The target is the SF3 helicase domain of large T antigen from budgerigar fledgling disease virus.

Target sequence: PDVDVIVDILQTMVKNPPKRRYYIFKGPVNTGKTTVAAAILALCTGASLNVNGTPDRLQFELGCAIDQFMVLFEDVKGTPEPDTNLPSGFGMVNLDNLRDHLEGSVPVNLERKHQNKVSQIFPPGIITMNNYVLPHTIQARARTLVNFKHIKVYAKALRNN

Starting binder sequence: WSEKEYQKMRNKQIVRLHIRQIRVLMENLKKTDAEGVRRLKIQLKRLLEHPEDDDVLETAMAVVLDVLVNDVERQAAQ

Backbone model:
Amino acid sequence: PDVDVIVDILQTMVKNPPKRRYYIFKGPVNTGKTTVAAAILALCTGASLNVNGTPDRLQFELGCAIDQFMVLFEDVKGTPEPDTNLPSGFGMVNLDNLRDHLEGSVPVNLERKHQNKVSQIFPPGIITMNNYVLPHTIQARARTLVNFKHIKVYAKALRNN
Amino acid sequence: WSEKEYQKMRNKQIVRLHIRQIRVLMENLKKTDAEGVRRLKIQLKRLLEHPEDDDVLETAMAVVLDVLVNDVERQAAQ
Repeated sequence: PDVDVIVDILQTMVKNPPKRRYYIFKGPVNTGKTTVAAAILALCTGASLNVNGTPDRLQFELGCAIDQFMVLFEDVKGTPEPDTNLPSGFGMVNLDNLRDHLEGSVPVNLERKHQNKVSQIFPPGIITMNNYVLPHTIQARARTLVNFKHIKVYAKALRNN
Repeated sequence: WSEKEYQKMRNKQIVRLHIRQIRVLMENLKKTDAEGVRRLKIQLKRLLEHPEDDDVLETAMAVVLDVLVNDVERQAAQ
């Protein structure tokens, strides 16, 4: 089952289908979610993006996805779940506004710093998050939500760490 | 975007990305998966010669996936 999830993710990244092409890795720190996500990113030679930053910097973060096989939206922040000691953030709101990027049905405009805009289908990928509220709109666009309390066995088997 | 136009544009982008990815994989795996590298080299040549052939792309994607899965299994065994 653990290997089946990894194979499913790899198939999605290789095929780059429209719709339902993002995987959500959700769980607290030290559950292996980042380790597994980083391993997949390295295998596919993708880009890691930070969408928690200011709106001014979001445009250029998204430009790091130009010509990339997949992306990782690392450590996306939002509204903390009750009884968590987590900082609030606007990363989830930013992702919710990136509907066309996540869906991959139409090209989007991307820009590297000091370069002309490029129109491309945004890559598929993985979203990692701590115990923040997951908006229904983002969950509906995702292919699979993976809860990492149950995934620790996967991370050990995949990395032999 | 019509369905055909969308598919053509996606396929062109996917071909371009796989050509780049295959070169990276061949370099990364040259010492650990000689058979994978051999298979990828065949697919790279076919993609470069026939970039608009959907069957060539489908075959290349299947080989890339297989090579990636083998790499995952190899790393897990270590």

All structures here, and the effect of every replacement, are inferred from computer predictions rather than measured.

The first mutant, M9F with E73R, is predicted to bind better than the starting design. Binder position 9, in helix 1, rests against target P107 and I121 as either methionine or phenylalanine, and a rigid aromatic ring may cover these nonpolar side chains more effectively. Position 73, in helix 3, has no consistent contact before or after its charge is reversed. The contacts point toward M9F, but the two effects cannot be separated. Both replacements are kept, and this mutant becomes the parent, the design on which further changes are made and judged.

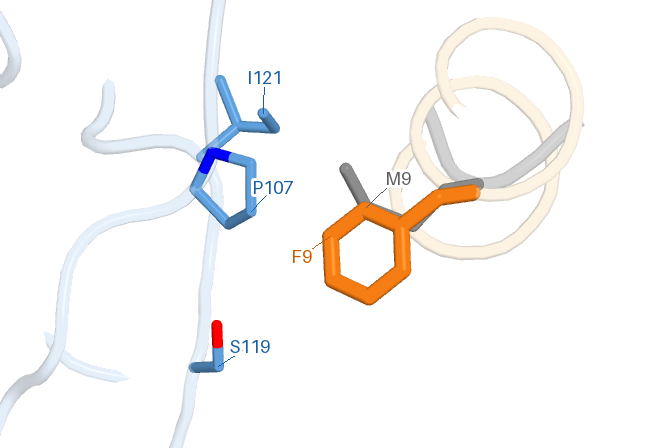
Binder replacement M9F beside target P107, S119 and I121, with the old side chain in gray, the new one in orange and target residues in blue. Dashes in these pictures mark polar contacts in a single prediction; the text goes by what most predictions agree on, which may be fewer bonds.

With Q13D and V24Q, both in helix 1, the design is predicted to bind far worse. Binder Q13 lies against target Q120 and I121 and hydrogen-bonds to the backbone of the latter. Aspartate keeps the bond but loses the packing, whereas glutamine at 24 still meets target T45 as valine does. A shorter, charged side chain at 13 is thus the likelier cause, although V24Q may contribute. The parent stays.

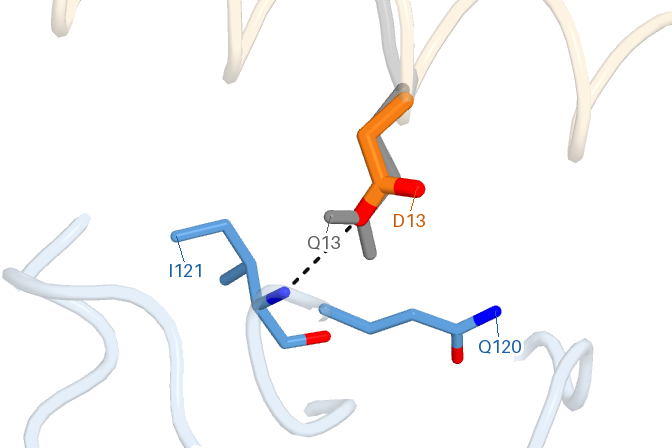
Binder replacement Q13D with target Q120 and I121.

L65H, alone in helix 3, leaves predicted binding about the same. The leucine sits against target L10, Q11 and V14. Histidine retains these neighbours and adds hydrogen bonds to target Q11 and the backbone of target V7. The new bonds may only repay the cost of taking a polar ring out of water, and the parent keeps its leucine.

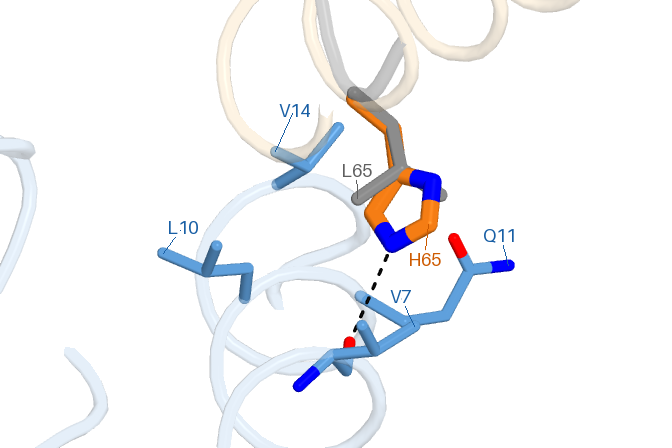
Binder replacement L65H among target V7, L10, Q11 and V14.

The mutant carrying H18S and L48K is predicted to bind far worse than the parent. Binder H18, in helix 1, touches target V14 and F69 and hydrogen-bonds to the backbone of that valine. Serine, being much shorter, only grazes target F69. Position 48, in helix 2, has no stable target contact with either side chain, but exchanging a leucine for a charge could disturb the binder's own fold. Either change may do harm, and neither is kept.

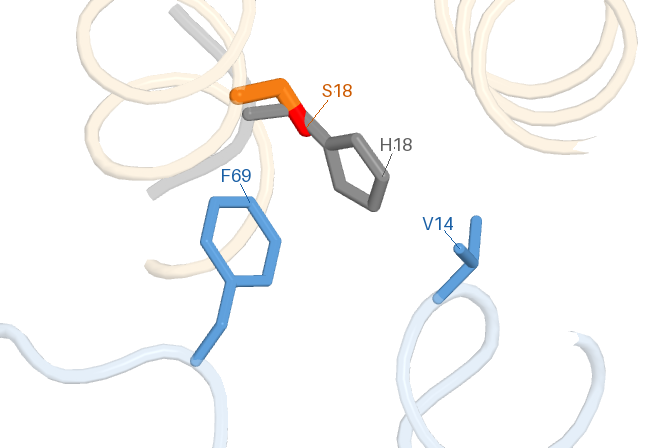
Binder replacement H18S next to target V14 and F69.

Pairing L17H with Q21W in helix 1 gives a mutant that is also predicted to bind much worse. Binder L17 leans on target D67, and histidine adds a hydrogen bond to it and a contact with target F69. Tryptophan at 21 preserves the glutamine's contact with target F69 and its bond to the target C44 backbone, while adding packing against target V14 and C44. These contacts do not explain the loss, though the bulky indole may be hard to accommodate. More contacts need not mean a better fit, and the pair is dropped.

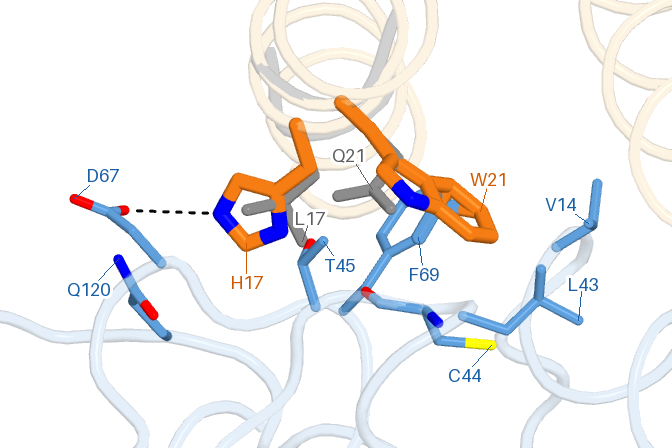
Binder replacements Q21W and L17H with target residues including V14, C44, D67 and F69.

In helix 3, the combination of L65N and L68V is predicted to bind far worse. Asparagine at 65 still reaches target Q11 but gives up the leucine's contacts with target L10 and V14. Valine at 68 keeps target L10 and L43 as neighbours. Together the replacements probably leave this hydrophobic face of the target less well covered, and both residues favor a helix less than leucine does. The parent retains both leucines.

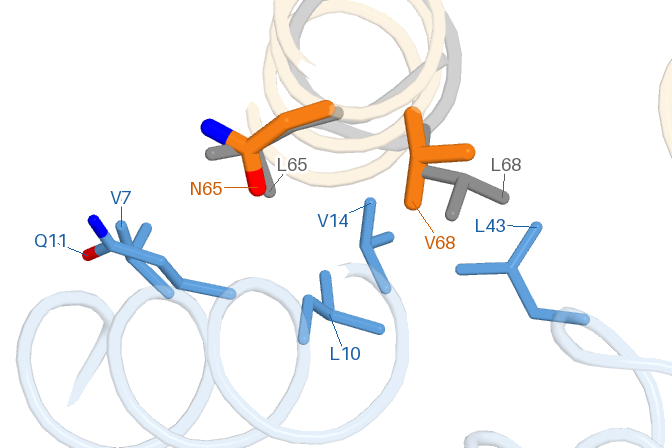
Binder replacements L65N and L68V facing target V7, L10, Q11, V14 and L43.

A mutant with F9V and R20E is predicted to bind worse. Valine at 9 hardly reaches target P107 and I121, against which the phenylalanine rests. Binder R20 makes only marginal contact with target D67 in the parent, and glutamate has no regular partner at all. Reduced nonpolar coverage and a negative charge near an aspartate are both plausible penalties, with unknown shares. Neither replacement goes forward.

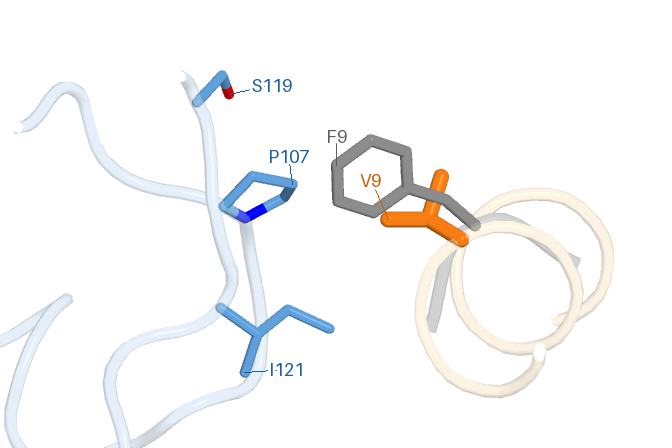
Binder replacement F9V beside target P107, S119 and I121.

When H18S is combined with L68M, the design is predicted to bind worse than the parent. Serine at 18 loses the histidine's hold on target V14 and F69, while methionine at 68 keeps target L10 and L43 and extends to target C44. Both mutants containing H18S fall behind, which suggests that the histidine matters, although it is not tested alone. This pair is set aside.

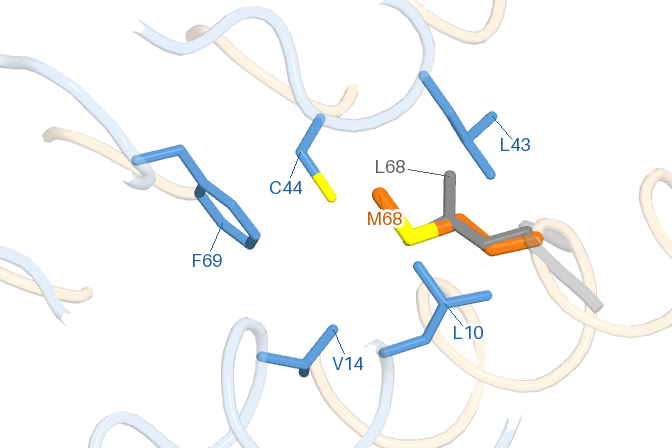
Binder replacement L68M among target L10, V14, L43, C44 and F69.

Y6F together with L68M is predicted to bind better. In helix 1, binder Y6 touches target V106 and P107, and without its hydroxyl the ring also meets target S105 and I121. Methionine at 68 adds target V14 and C44 to the leucine's partners, target L10 and L43. A less polar ring may settle more closely against the target's loops, and a long, flexible side chain may follow the hydrophobic surface more fully. Neither can take sole credit, and both enter the new parent.

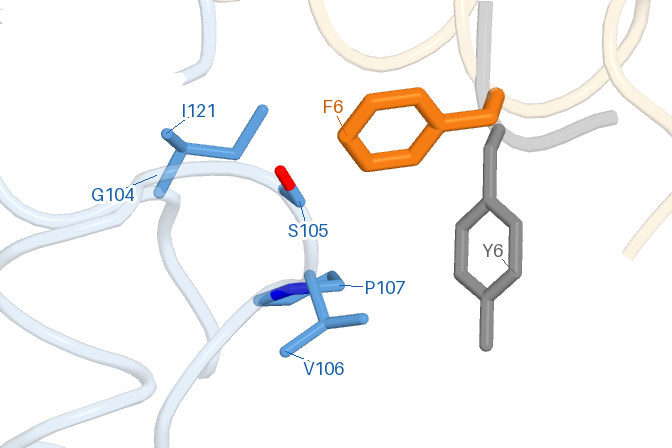
Binder replacement Y6F with target G104, S105, V106, P107 and I121.

The single mutant R10F is predicted to bind worse than this parent. From helix 1, the arginine hydrogen-bonds to the backbone of target N16 and G104 and lies against target P18 and I121. Phenylalanine keeps only the contact with target I121, and the nearby binder residues F6 and F9 lose some of their packing partners. The site appears to favor a hydrogen-bond donor, which the phenyl ring lacks, so arginine stays.

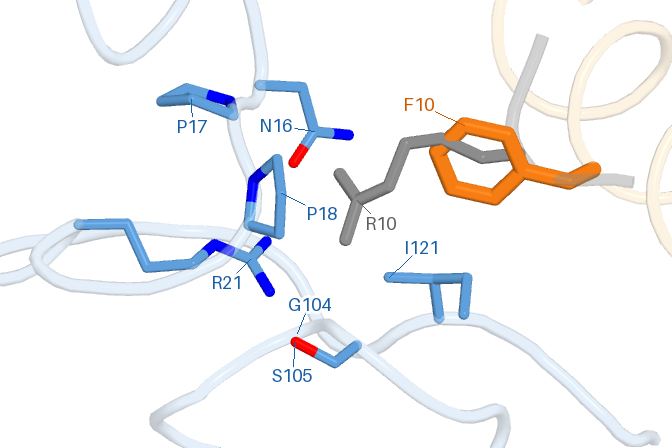
Binder replacement R10F with target residues including N16, P18, G104 and I121.

V24A and L65H together make little difference to predicted binding. Binder V24 only brushes target T45 in this parent, as does alanine, so there is probably little to lose there. Histidine at 65 again bonds to the backbone of target V7 and touches target L10 and Q11, though here it loses target V14. The exchange looks roughly even, and the parent is unchanged.

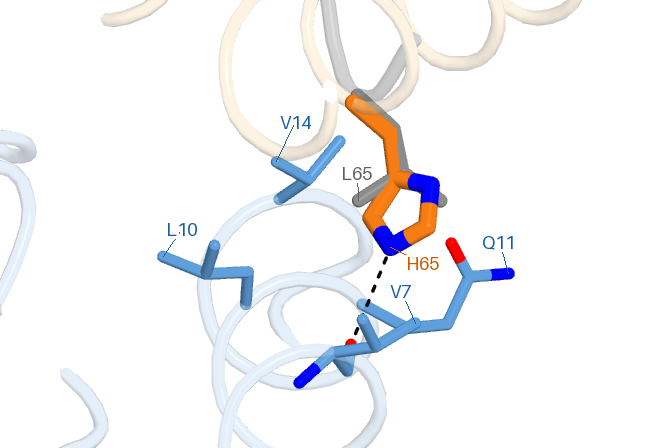
Binder replacement L65H facing target V7, L10, Q11 and V14.

The mutant with R10H and L65F is predicted to bind about as well as the parent. Histidine at 10 loses target G104 and P18, but still touches target I121 and hydrogen-bonds to the target N16 backbone. That surviving bond may be why it fares differently from phenylalanine at the same position. However, phenylalanine at 65 adds target V7 to the leucine's contacts and could be masking a loss. Neither is adopted.

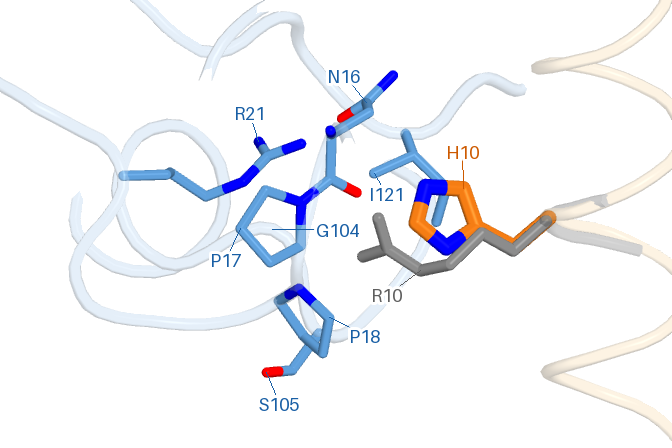
Binder replacement R10H with target residues including N16, P18, G104 and I121.

With W1M, in the loop at the binder's N terminus, the design is predicted to bind slightly better. Neither tryptophan nor methionine holds a lasting contact with the target. Binder V24 regains its packing against target T45, but it lies far along the helix, and the contacts offer no clear explanation for the small gain. W1M is carried into the parent.

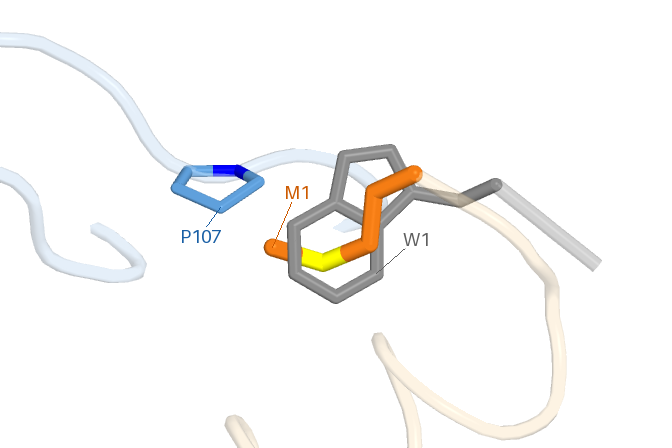
Binder replacement W1M shown with target P107.

R20K leaves predicted binding essentially level. Lysine, like arginine, hydrogen-bonds to the backbone of target D67, so either long, positively charged side chain seems able to serve at this point on helix 1. The parent keeps arginine.

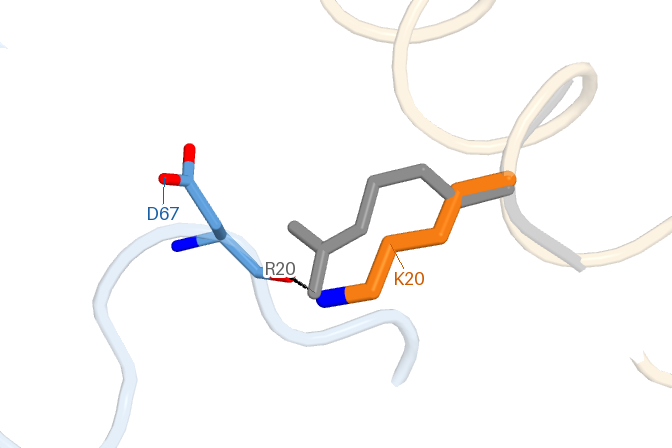
Binder replacement R20K next to target D67.

Combining L65F with R73Y yields a mutant predicted to bind about the same as the parent. Phenylalanine at 65 again reaches target V7 as well as L10, Q11 and V14, and tyrosine at 73 rests on target V3, which arginine only skims. Meanwhile binder M61 loses target K15, and binder M68 loses target V14. Gains and losses along helix 3 may cancel, and the pair is not retained.

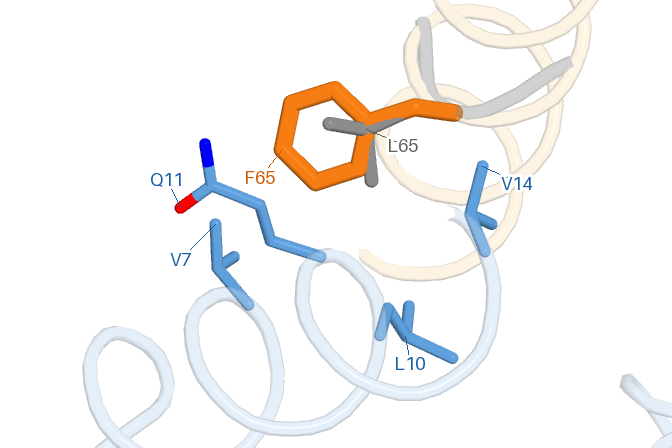
Binder replacement L65F among target V7, L10, Q11 and V14.

The best design overall is therefore the parent carrying W1M, Y6F, M9F, L68M and E73R. It is predicted to bind far better than the start, and its interface is modelled with confidence.

Final binder sequence: MSEKEFQKFRNKQIVRLHIRQIRVLMENLKKTDAEGVRRLKIQLKRLLEHPEDDDVLETAMAVVLDVMVNDVRRQAAQ

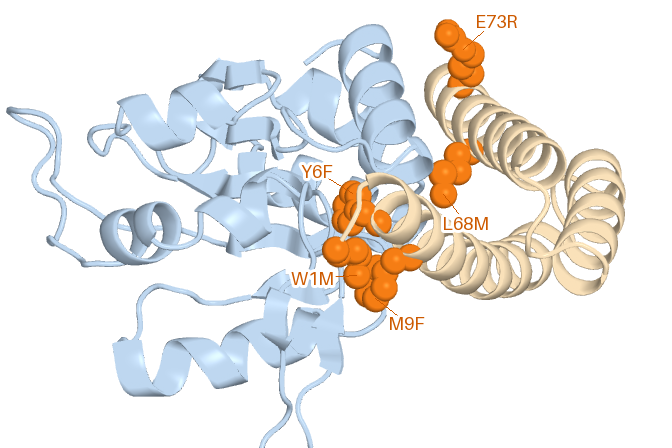
The whole final complex, with the target in pale blue, the binder in pale orange and side chains that differ from the start as orange spheres.

The predictions favor a binder that meets this target with helices 1 and 3. On helix 1, they favor phenylalanines at 6 and 9 against target P107 and I121, although each arrives with a second replacement. Further along, they favor side chains that both pack and hydrogen-bond to the target backbone: arginine or perhaps histidine at 10, glutamine at 13, histidine at 18 and glutamine at 21. Near target D67, leucine suits position 17, and arginine or lysine suits position 20.

On helix 3, the predictions favor substantial, mostly nonpolar side chains over target V7, L10, V14 and L43. Binder position 65 accepts leucine, histidine or phenylalanine, and the best design has methionine at 68. Binder M61, V69 and V72 extend this surface, while binder E58 forms a salt bridge with target K15.

The clearest thing to avoid is removing the hydrogen-bond donor at binder position 10. On the less direct evidence of paired replacements, the predictions also disfavor short side chains at 9, 13, 18, 65 and 68, negative charge at 13 or 20, and histidine at 17 combined with tryptophan at 21.